Designing a nanobody against a peptidyl-prolyl cis-trans isomerase

The target is a peptidyl-prolyl cis-trans isomerase, an enzyme that speeds rotation of the peptide bond preceding proline.

Target sequence: MPSGVVVQTLTKGTGPSPKASDSVKVHYRGTLTDGKEFDSSYKRGQPISFPLNRVIPCWTEGVQKMQVGGKAKLTCPAATAYGANGVPGTIPPNATLNFEVELLGIGG

The site is a hydrophobic pocket lined by Tyr28, Phe38, Phe50, Val55, Ile56, Trp59, Tyr82 and Phe99. Beside it lie a polar rim, including Asp39, Ser40 and Arg44, and a loop running from Val87 to Ile91.

Starting nanobody: QVQLQESGGGLVQAGGSLRLSCKASGITISDYPMTWYRQAPGKERELVALINTLGSILTVDSVKGRFTISRDNVQNTVYLEMNNLKPEDTAVYYCNARHIILNVEYWGQGTQVTVSS

Structure prediction before any mutation:
């Protein structure tokens, strides 16, 4: 993709793909390029819903390529996530982020 | 409406203890990395302690062993237990919530901590 976002399908879903205007219900885990985990909905035991037009650009772009019932690995260049600023204590400056995303539904 | 409300600050003598609270409304704190920052007069705001969504804790070296961050998901409240306080801990302490996936960040108004010698 021109943004540098990479979507690697792990499980192909059978349902529809969301649009940017949709909310999506997901499980996910996020890791730095060294494998350090910084977030996981699986560890909290509950899926979570996000409005796709109000998340980091990597997710806005990448999750639209998925189908409901599917799972993918998103590779997020820093420019599509937190850039040079990062998130203090959590995401280093200029970090590429990896997410495993399981798309459970559209509309919440 | 999202609100973070700090409390528990005040005047304390060196060597004393305070417990700061940050009560959240409008968000579920278990979904957010929660951070305490402080800003002393004439200095830049600095991170003090963080608890992420996985329960992992980061505490800066200057307060390690003296300050402890924790959270109570039932009360939707984050705490900063401050022990063995020093005059250099004097600052306004701010609670911060920043979601890693959503493009949002919230700040409290701050609570003053003053440590006298």
């Amino acid at each position: 993709m021109p943004s540098g976002v990479v979507v690697q399908t792990l499980t192909k879903g059978t349902g529809p793909s969301p649009k940017a205007s949709d909310s999506v219900k997901v499980h996910y885990r996020g890791t730095l390029t060294d494998g350090k985990e910084f977030d996981s909905s699986y560890k909290r035991g509950q899926p979570i819903s996000f409005p796709l037009n109000r998340v980091i650009p990597c997710w806005t772009e990448g999750v639209q390529k998925m189908q409901v019932g599917g799972k993918a690995k998103l590779t997020c260049p820093a420019a599509t996530a937190y850039g040079a600023n990062g998130v203090p204590g959590t995401i280093p400056p200029n970090a590429t982020l990896n997410f495993e995303v399981e798309l459970l539904g559209i509309g919440g | 409406q999202v609100q973070l409300q700090e409390s528990g600050g005040g005047l304390v003598q060196a060597g004393g203890s305070l417990r700061l609270s940050c009560k959240a409304s409008g968000i579920t704190i278990s979904d957010y990395p929660m951070t305490w920052y402080r800003q002393a007069p004439g200095k830049e705001r600095e991170l003090v302690a963080l608890i992420n969504t996985l329960g992992s804790i980061l505490t800066v070296d200057s307060v390690k062993g003296r300050f402890t961050i924790s959270r109570d998901n039932v009360q939707n409240t984050v705490y900063l237990e401050m022990n063995n306080l020093k005059p250099e801990d004097t600052a306004v302490y701010y609670c911060n919530a920043r979601h890693i996936i959503l493009n949002v960040e919230y700040w409290g108004q701050g609570t003053q901590v003053t440590v006298s010698s």

Numbering is sequential along each chain. The binder's CDR3 loop places Ile100 and Ile101 in the pocket, while CDR1 and CDR2 meet its surroundings. All structures and outcomes here are computed, and none has been measured. Each mutant is made from the working design, the best so far.

Problem: Does T53K loosen the binder's hold on the target?

Solution: Yes, the predicted hold is reduced. Binder Thr53, in CDR2, hydrogen-bonds to target Asp39. Lysine forms a salt bridge instead, but brings its positive charge near target Arg44, and neighbouring binder Leu54 loses part of its packing on the rim.

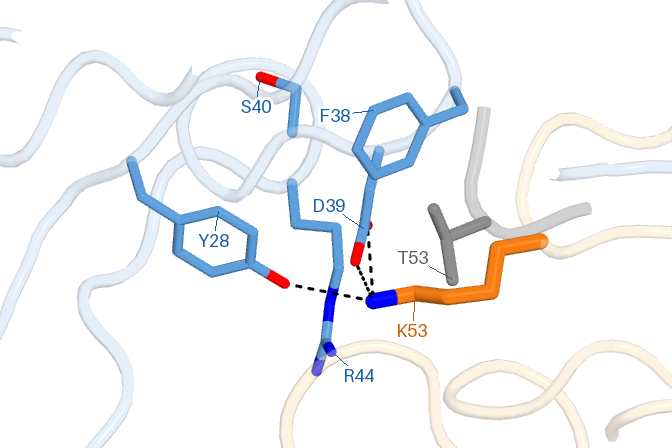
T53K beside target Asp39 and Arg44, with the old side chain gray, the new one orange and target residues blue. The close-ups each come from a single predicted structure, whose polar contacts are dashed; a bond that most other predictions lack is treated as absent in the text.

Problem: What does T53R do to affinity?

Solution: It reduces predicted affinity. Arginine pairs with target Asp39 and hydrogen-bonds to Tyr28, but also approaches Arg44. New polar contacts apparently cannot replace threonine's compact fit, so Thr53 stays.

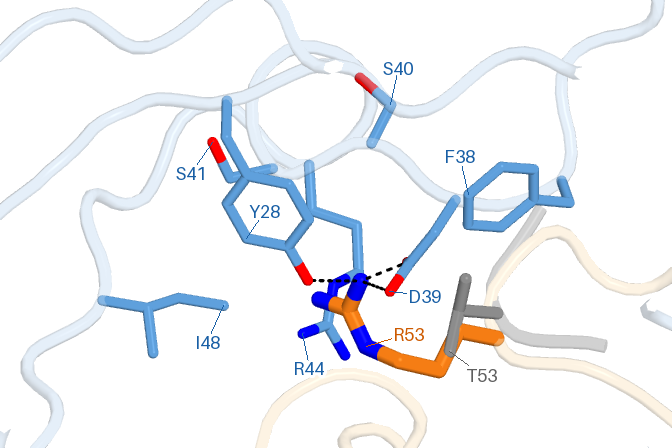
T53R among target Tyr28, Asp39 and Arg44.

Problem: Would D31E/L58R/I100M make the binder better?

Solution: Probably, yes, and this mutant becomes the working design. In CDR1, Glu31 keeps contact with target Ile48 but loses the salt bridge to Arg44. In CDR2, Arg58 rests on target Gly89, as leucine does. In CDR3, flexible Met100 gives up target Val87 and adds packing against Asp39, Tyr82 and Ile91. Because the mutations arrive together, none can take individual credit.

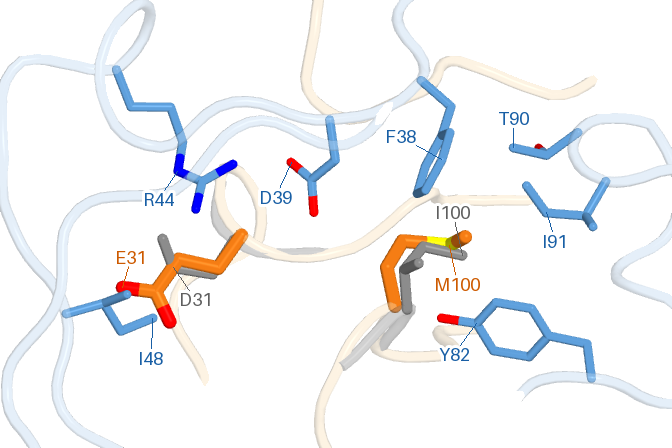
I100M and D31E with target Phe38, Arg44, Ile48, Tyr82 and Ile91.

Problem: Will L54M let the binder engage more strongly?

Solution: No, it is predicted to engage about as strongly. Binder Leu54, in CDR2, lies across target Glu37 to Ser40 and Lys43. Methionine, similarly nonpolar, covers all of these except Ser40. Leucine stays.

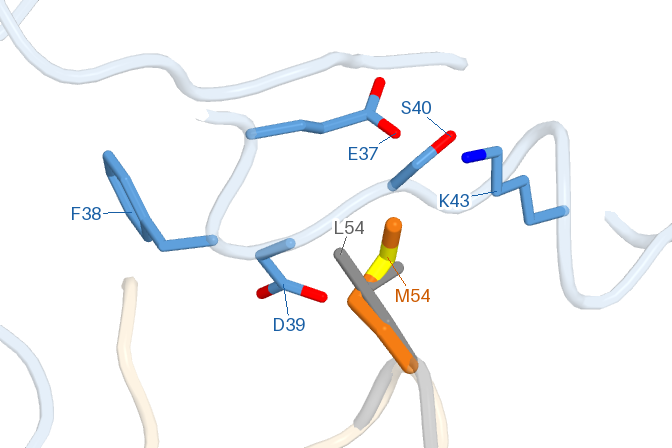
L54M against target Glu37 to Ser40 and Lys43.

Problem: Does L54I improve, impair or maintain binding?

Solution: It is expected to maintain binding. Isoleucine also loses only target Ser40, suggesting that this patch tolerates different hydrophobic shapes. The working design is unchanged.

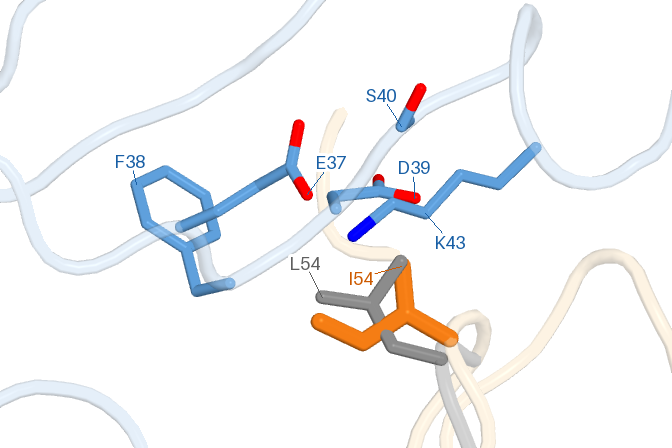
L54I against target Glu37 to Ser40 and Lys43.

Problem: How does T53M alter the interaction?

Solution: The modelled interaction is diminished. Methionine touches target Asp39 without threonine's hydrogen bond, and binder Met100 loses its own contact there. Since methionine is neutral, charge repulsion cannot be the whole explanation at this position. Thr53 stays.

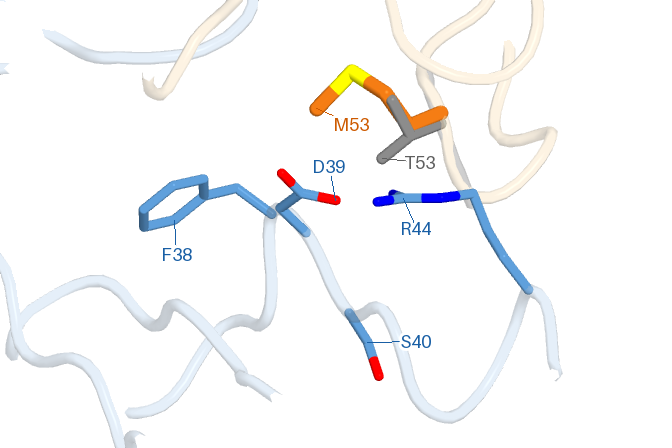
T53M near target Asp39, Ser40 and Arg44.

Problem: Does S30A weaken the binder's hold?

Solution: No, the predicted hold is unaffected. At this CDR1 position, serine and alanine both only graze target Arg44, so the hydroxyl seems to contribute little. Serine is retained.

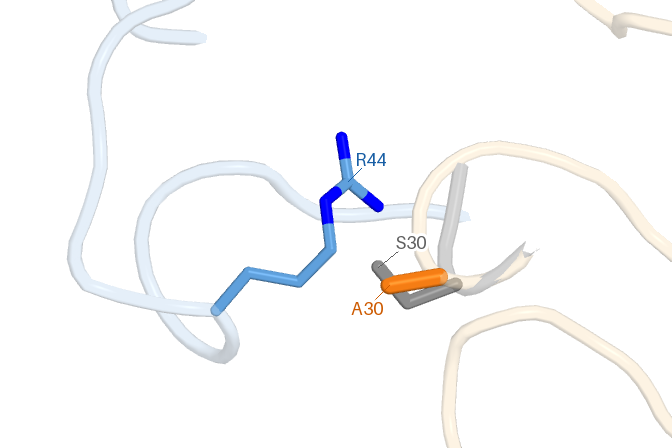
S30A beside target Arg44.

Problem: What does R98H do to affinity?

Solution: It greatly raises predicted affinity, and His98 joins the working design. Both side chains at this CDR3 position lean on target Val87. The contacts change at binder Asn103, which trades a backbone hydrogen bond with target Arg54 for packing against Ile56 and Tyr82. The shorter, mostly neutral histidine may let the loop settle more favorably.

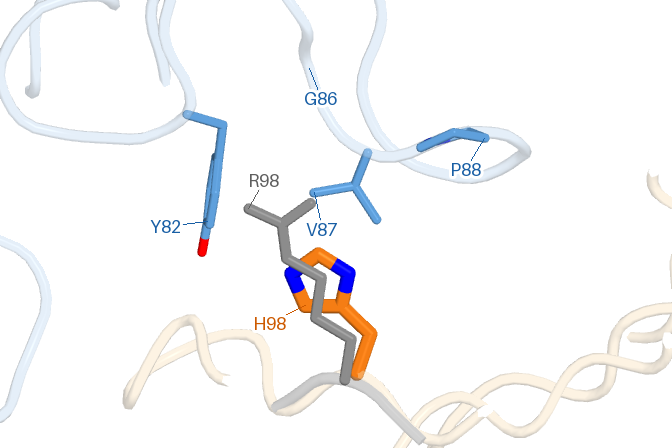
R98H with target Tyr82, Val87 and Pro88.

Problem: Would L50F/I101V/L102V make the binder better?

Solution: Probably not; it looks far worse and is set aside. In CDR2, Phe50 keeps contact with target Gly89, while binder Arg58 loses it. In CDR3, Val102 still meets target Phe50, but the shorter Val101 no longer reaches target Phe99. Binder His99 gains a backbone hydrogen bond to target Tyr82. An underfilled pocket is a plausible cause, though any of the mutations could contribute.

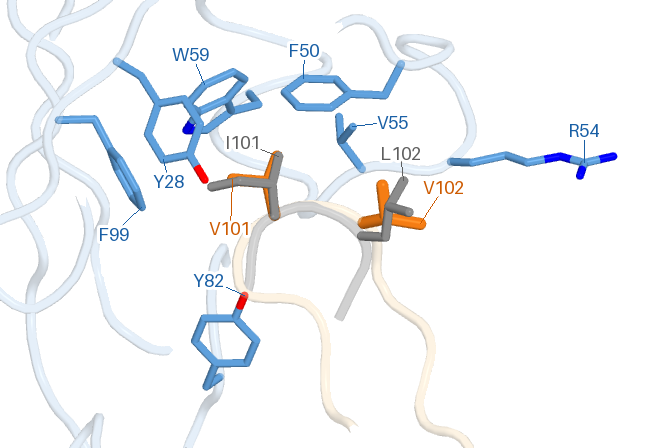
I101V and L102V with target Phe50, Val55, Trp59 and Phe99.

Problem: Will R58I let the binder engage more strongly?

Solution: No, predicted engagement is about the same. Either side chain rests against target Gly89, so a positive charge seems unnecessary here. Arg58 remains.

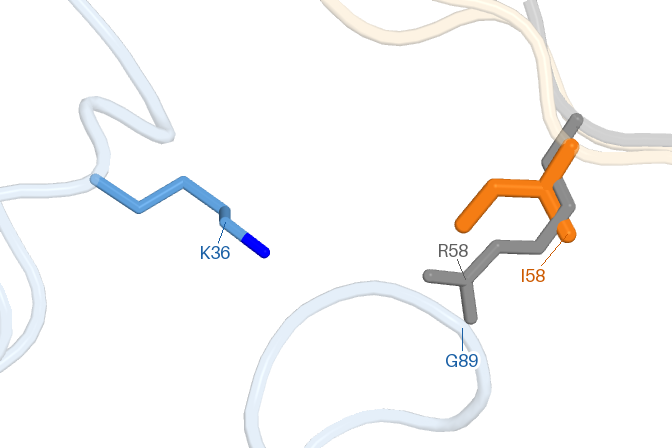
R58I near target Lys36 and Gly89.

Problem: Does E31D improve, impair or maintain binding?

Solution: It is expected to maintain binding. Returning to aspartate restores the salt bridge with target Arg44 but gives up packing on Ile48, apparently an even trade. Glu31 stays.

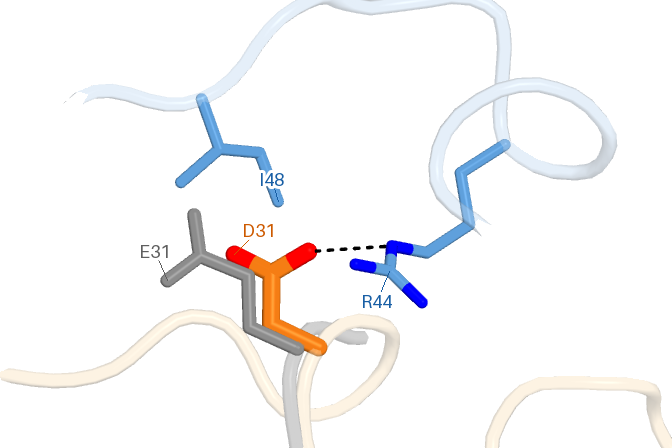
E31D with target Arg44 and Ile48.

Problem: How does I101L alter the interaction?

Solution: The modelled interaction is greatly diminished. Leucine keeps the backbone hydrogen bond to target Ile56 but loses Val55. Nearby, binder His99 and Leu102 lose target Phe50, and binder Asn103 loses target Ile56. Leucine matches isoleucine in size but branches farther from the backbone, suggesting that precise shape here seats the whole loop. Ile101 is kept.

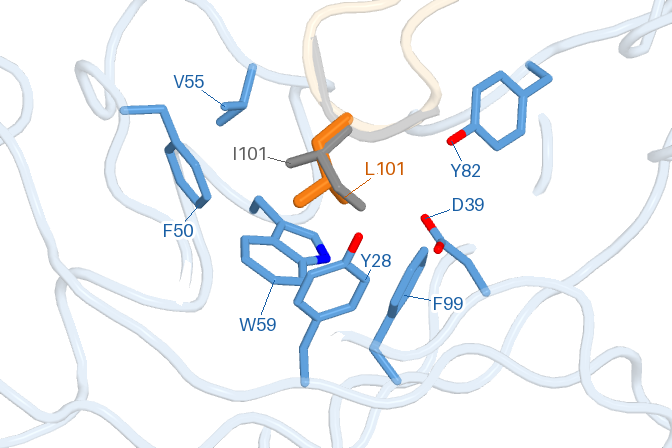
I101L among target Tyr28, Phe50, Val55, Trp59 and Phe99.

Problem: Does L102I loosen the binder's hold?

Solution: Yes, the predicted hold is reduced, so Leu102 stays. Both side chains lie against target Phe50, and the contacts do not explain the difference.

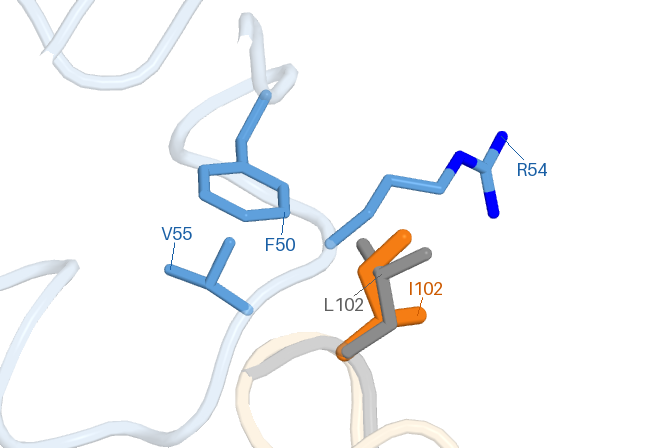
L102I beside target Phe50, Arg54 and Val55.

Problem: What does L54M do to affinity now that the binder carries His98?

Solution: It leaves predicted affinity about where it is. This time methionine touches the same target residues as leucine, including Ser40, yet offers no clear advantage. Leu54 remains.

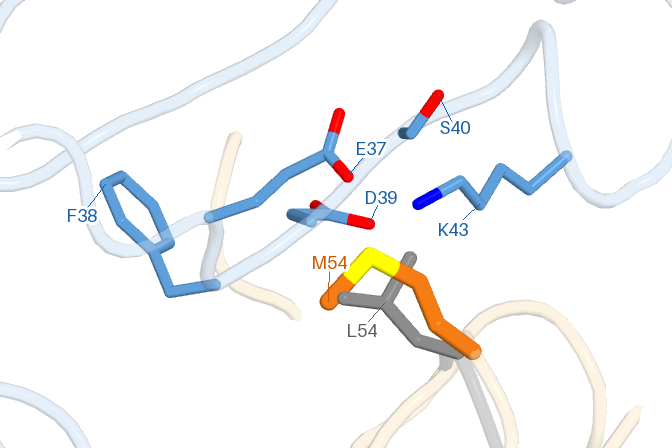
L54M alongside target Glu37 to Ser40 and Lys43.

Problem: Would P33L make the binder better?

Solution: Probably, yes; it looks far better and is carried forward. Binder Pro33, in CDR1, has no consistent target contact, and leucine only brushes target Val87 and Thr90. Elsewhere, binder Ser30 gains packing on target Arg44 and binder Thr53 hydrogen-bonds to the backbone of target Ser40, while binder Met100 loses target Thr90. Replacing rigid proline may free the loops to meet the rim more closely.

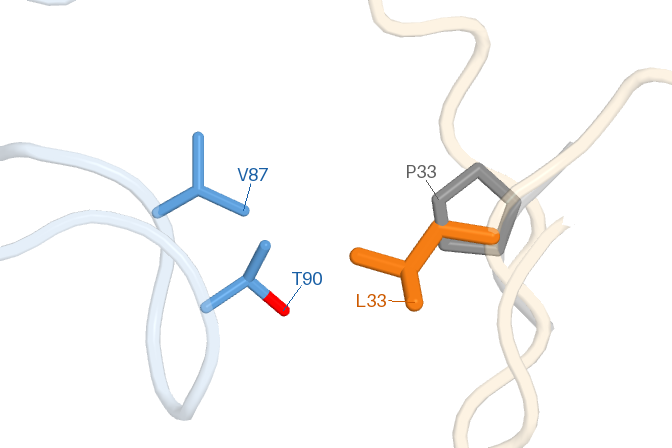
P33L near target Val87 and Thr90.

Problem: Will T53L let the binder engage more strongly?

Solution: No, it is predicted to engage less strongly. Leucine touches target Asp39 but forfeits the hydrogen bonds to Asp39 and Ser40. Binder Ser30 and Met100 also lose packing on the rim. Thr53 stays, its small size and hydroxyl apparently well suited to this spot.

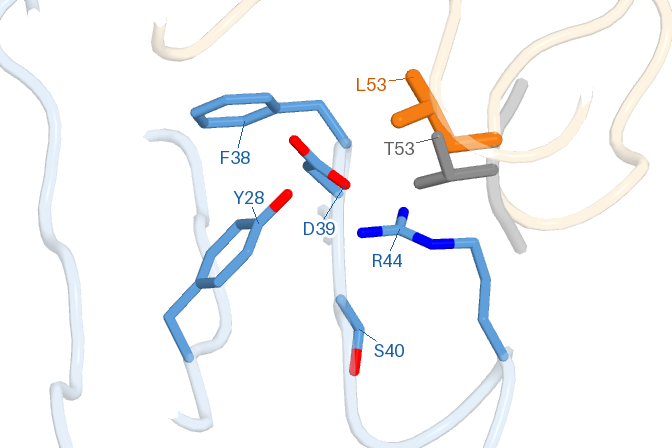
T53L beside target Asp39, Ser40 and Arg44.

Problem: Does M100L improve, impair or maintain binding?

Solution: It is expected to maintain binding. Leucine keeps target Phe38, Asp39 and Val87, along with the backbone hydrogen bond to Tyr82. It loses packing on target Tyr82 and Ile91, and binder Ser30 loses packing on target Arg44, at little apparent cost. Met100 is retained.

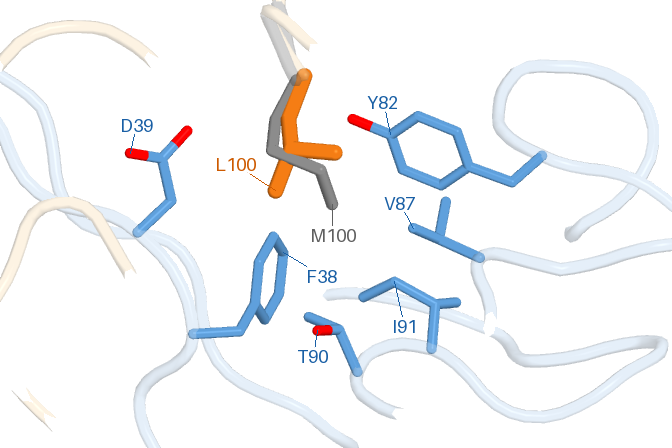
M100L among target Phe38, Asp39, Tyr82, Val87 and Ile91.

The best design overall carries D31E/P33L/L58R/R98H/I100M. It is predicted to bind far better than the starting nanobody, and its interface is modelled with confidence.

Final sequence: QVQLQESGGGLVQAGGSLRLSCKASGITISEYLMTWYRQAPGKERELVALINTLGSIRTVDSVKGRFTISRDNVQNTVYLEMNNLKPEDTAVYYCNAHHMILNVEYWGQGTQVTVSS

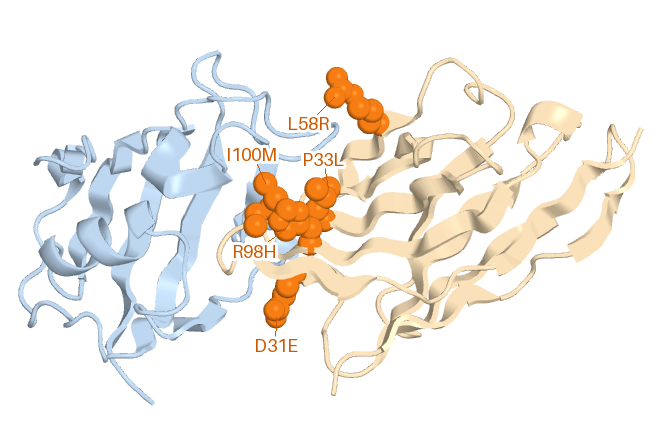
The final complex, with the target pale blue, the binder pale orange and the mutated side chains as orange spheres.

Against this target, the predictions favor a hydrophobic CDR3 tip secured by backbone hydrogen bonds to target Ile56 and Tyr82. Binder Ile101 fills the aromatic pocket, flanked by Leu102 and by methionine or leucine at position 100. At the polar rim, they favor the binder's small, hydrogen-bonding Thr53 beside a nonpolar residue at 54. Binder His98 and Leu33 bring the largest predicted gains, apparently by helping other residues make contact, while positions 30, 31 and 58 tolerate the alternatives tried.

The predictions argue against larger side chains at binder position 53, even those that form a salt bridge, and against exchanging isoleucine and leucine at 101 or 102. Shortening those residues to valine is also suspect, although that evidence comes only from a combined mutant.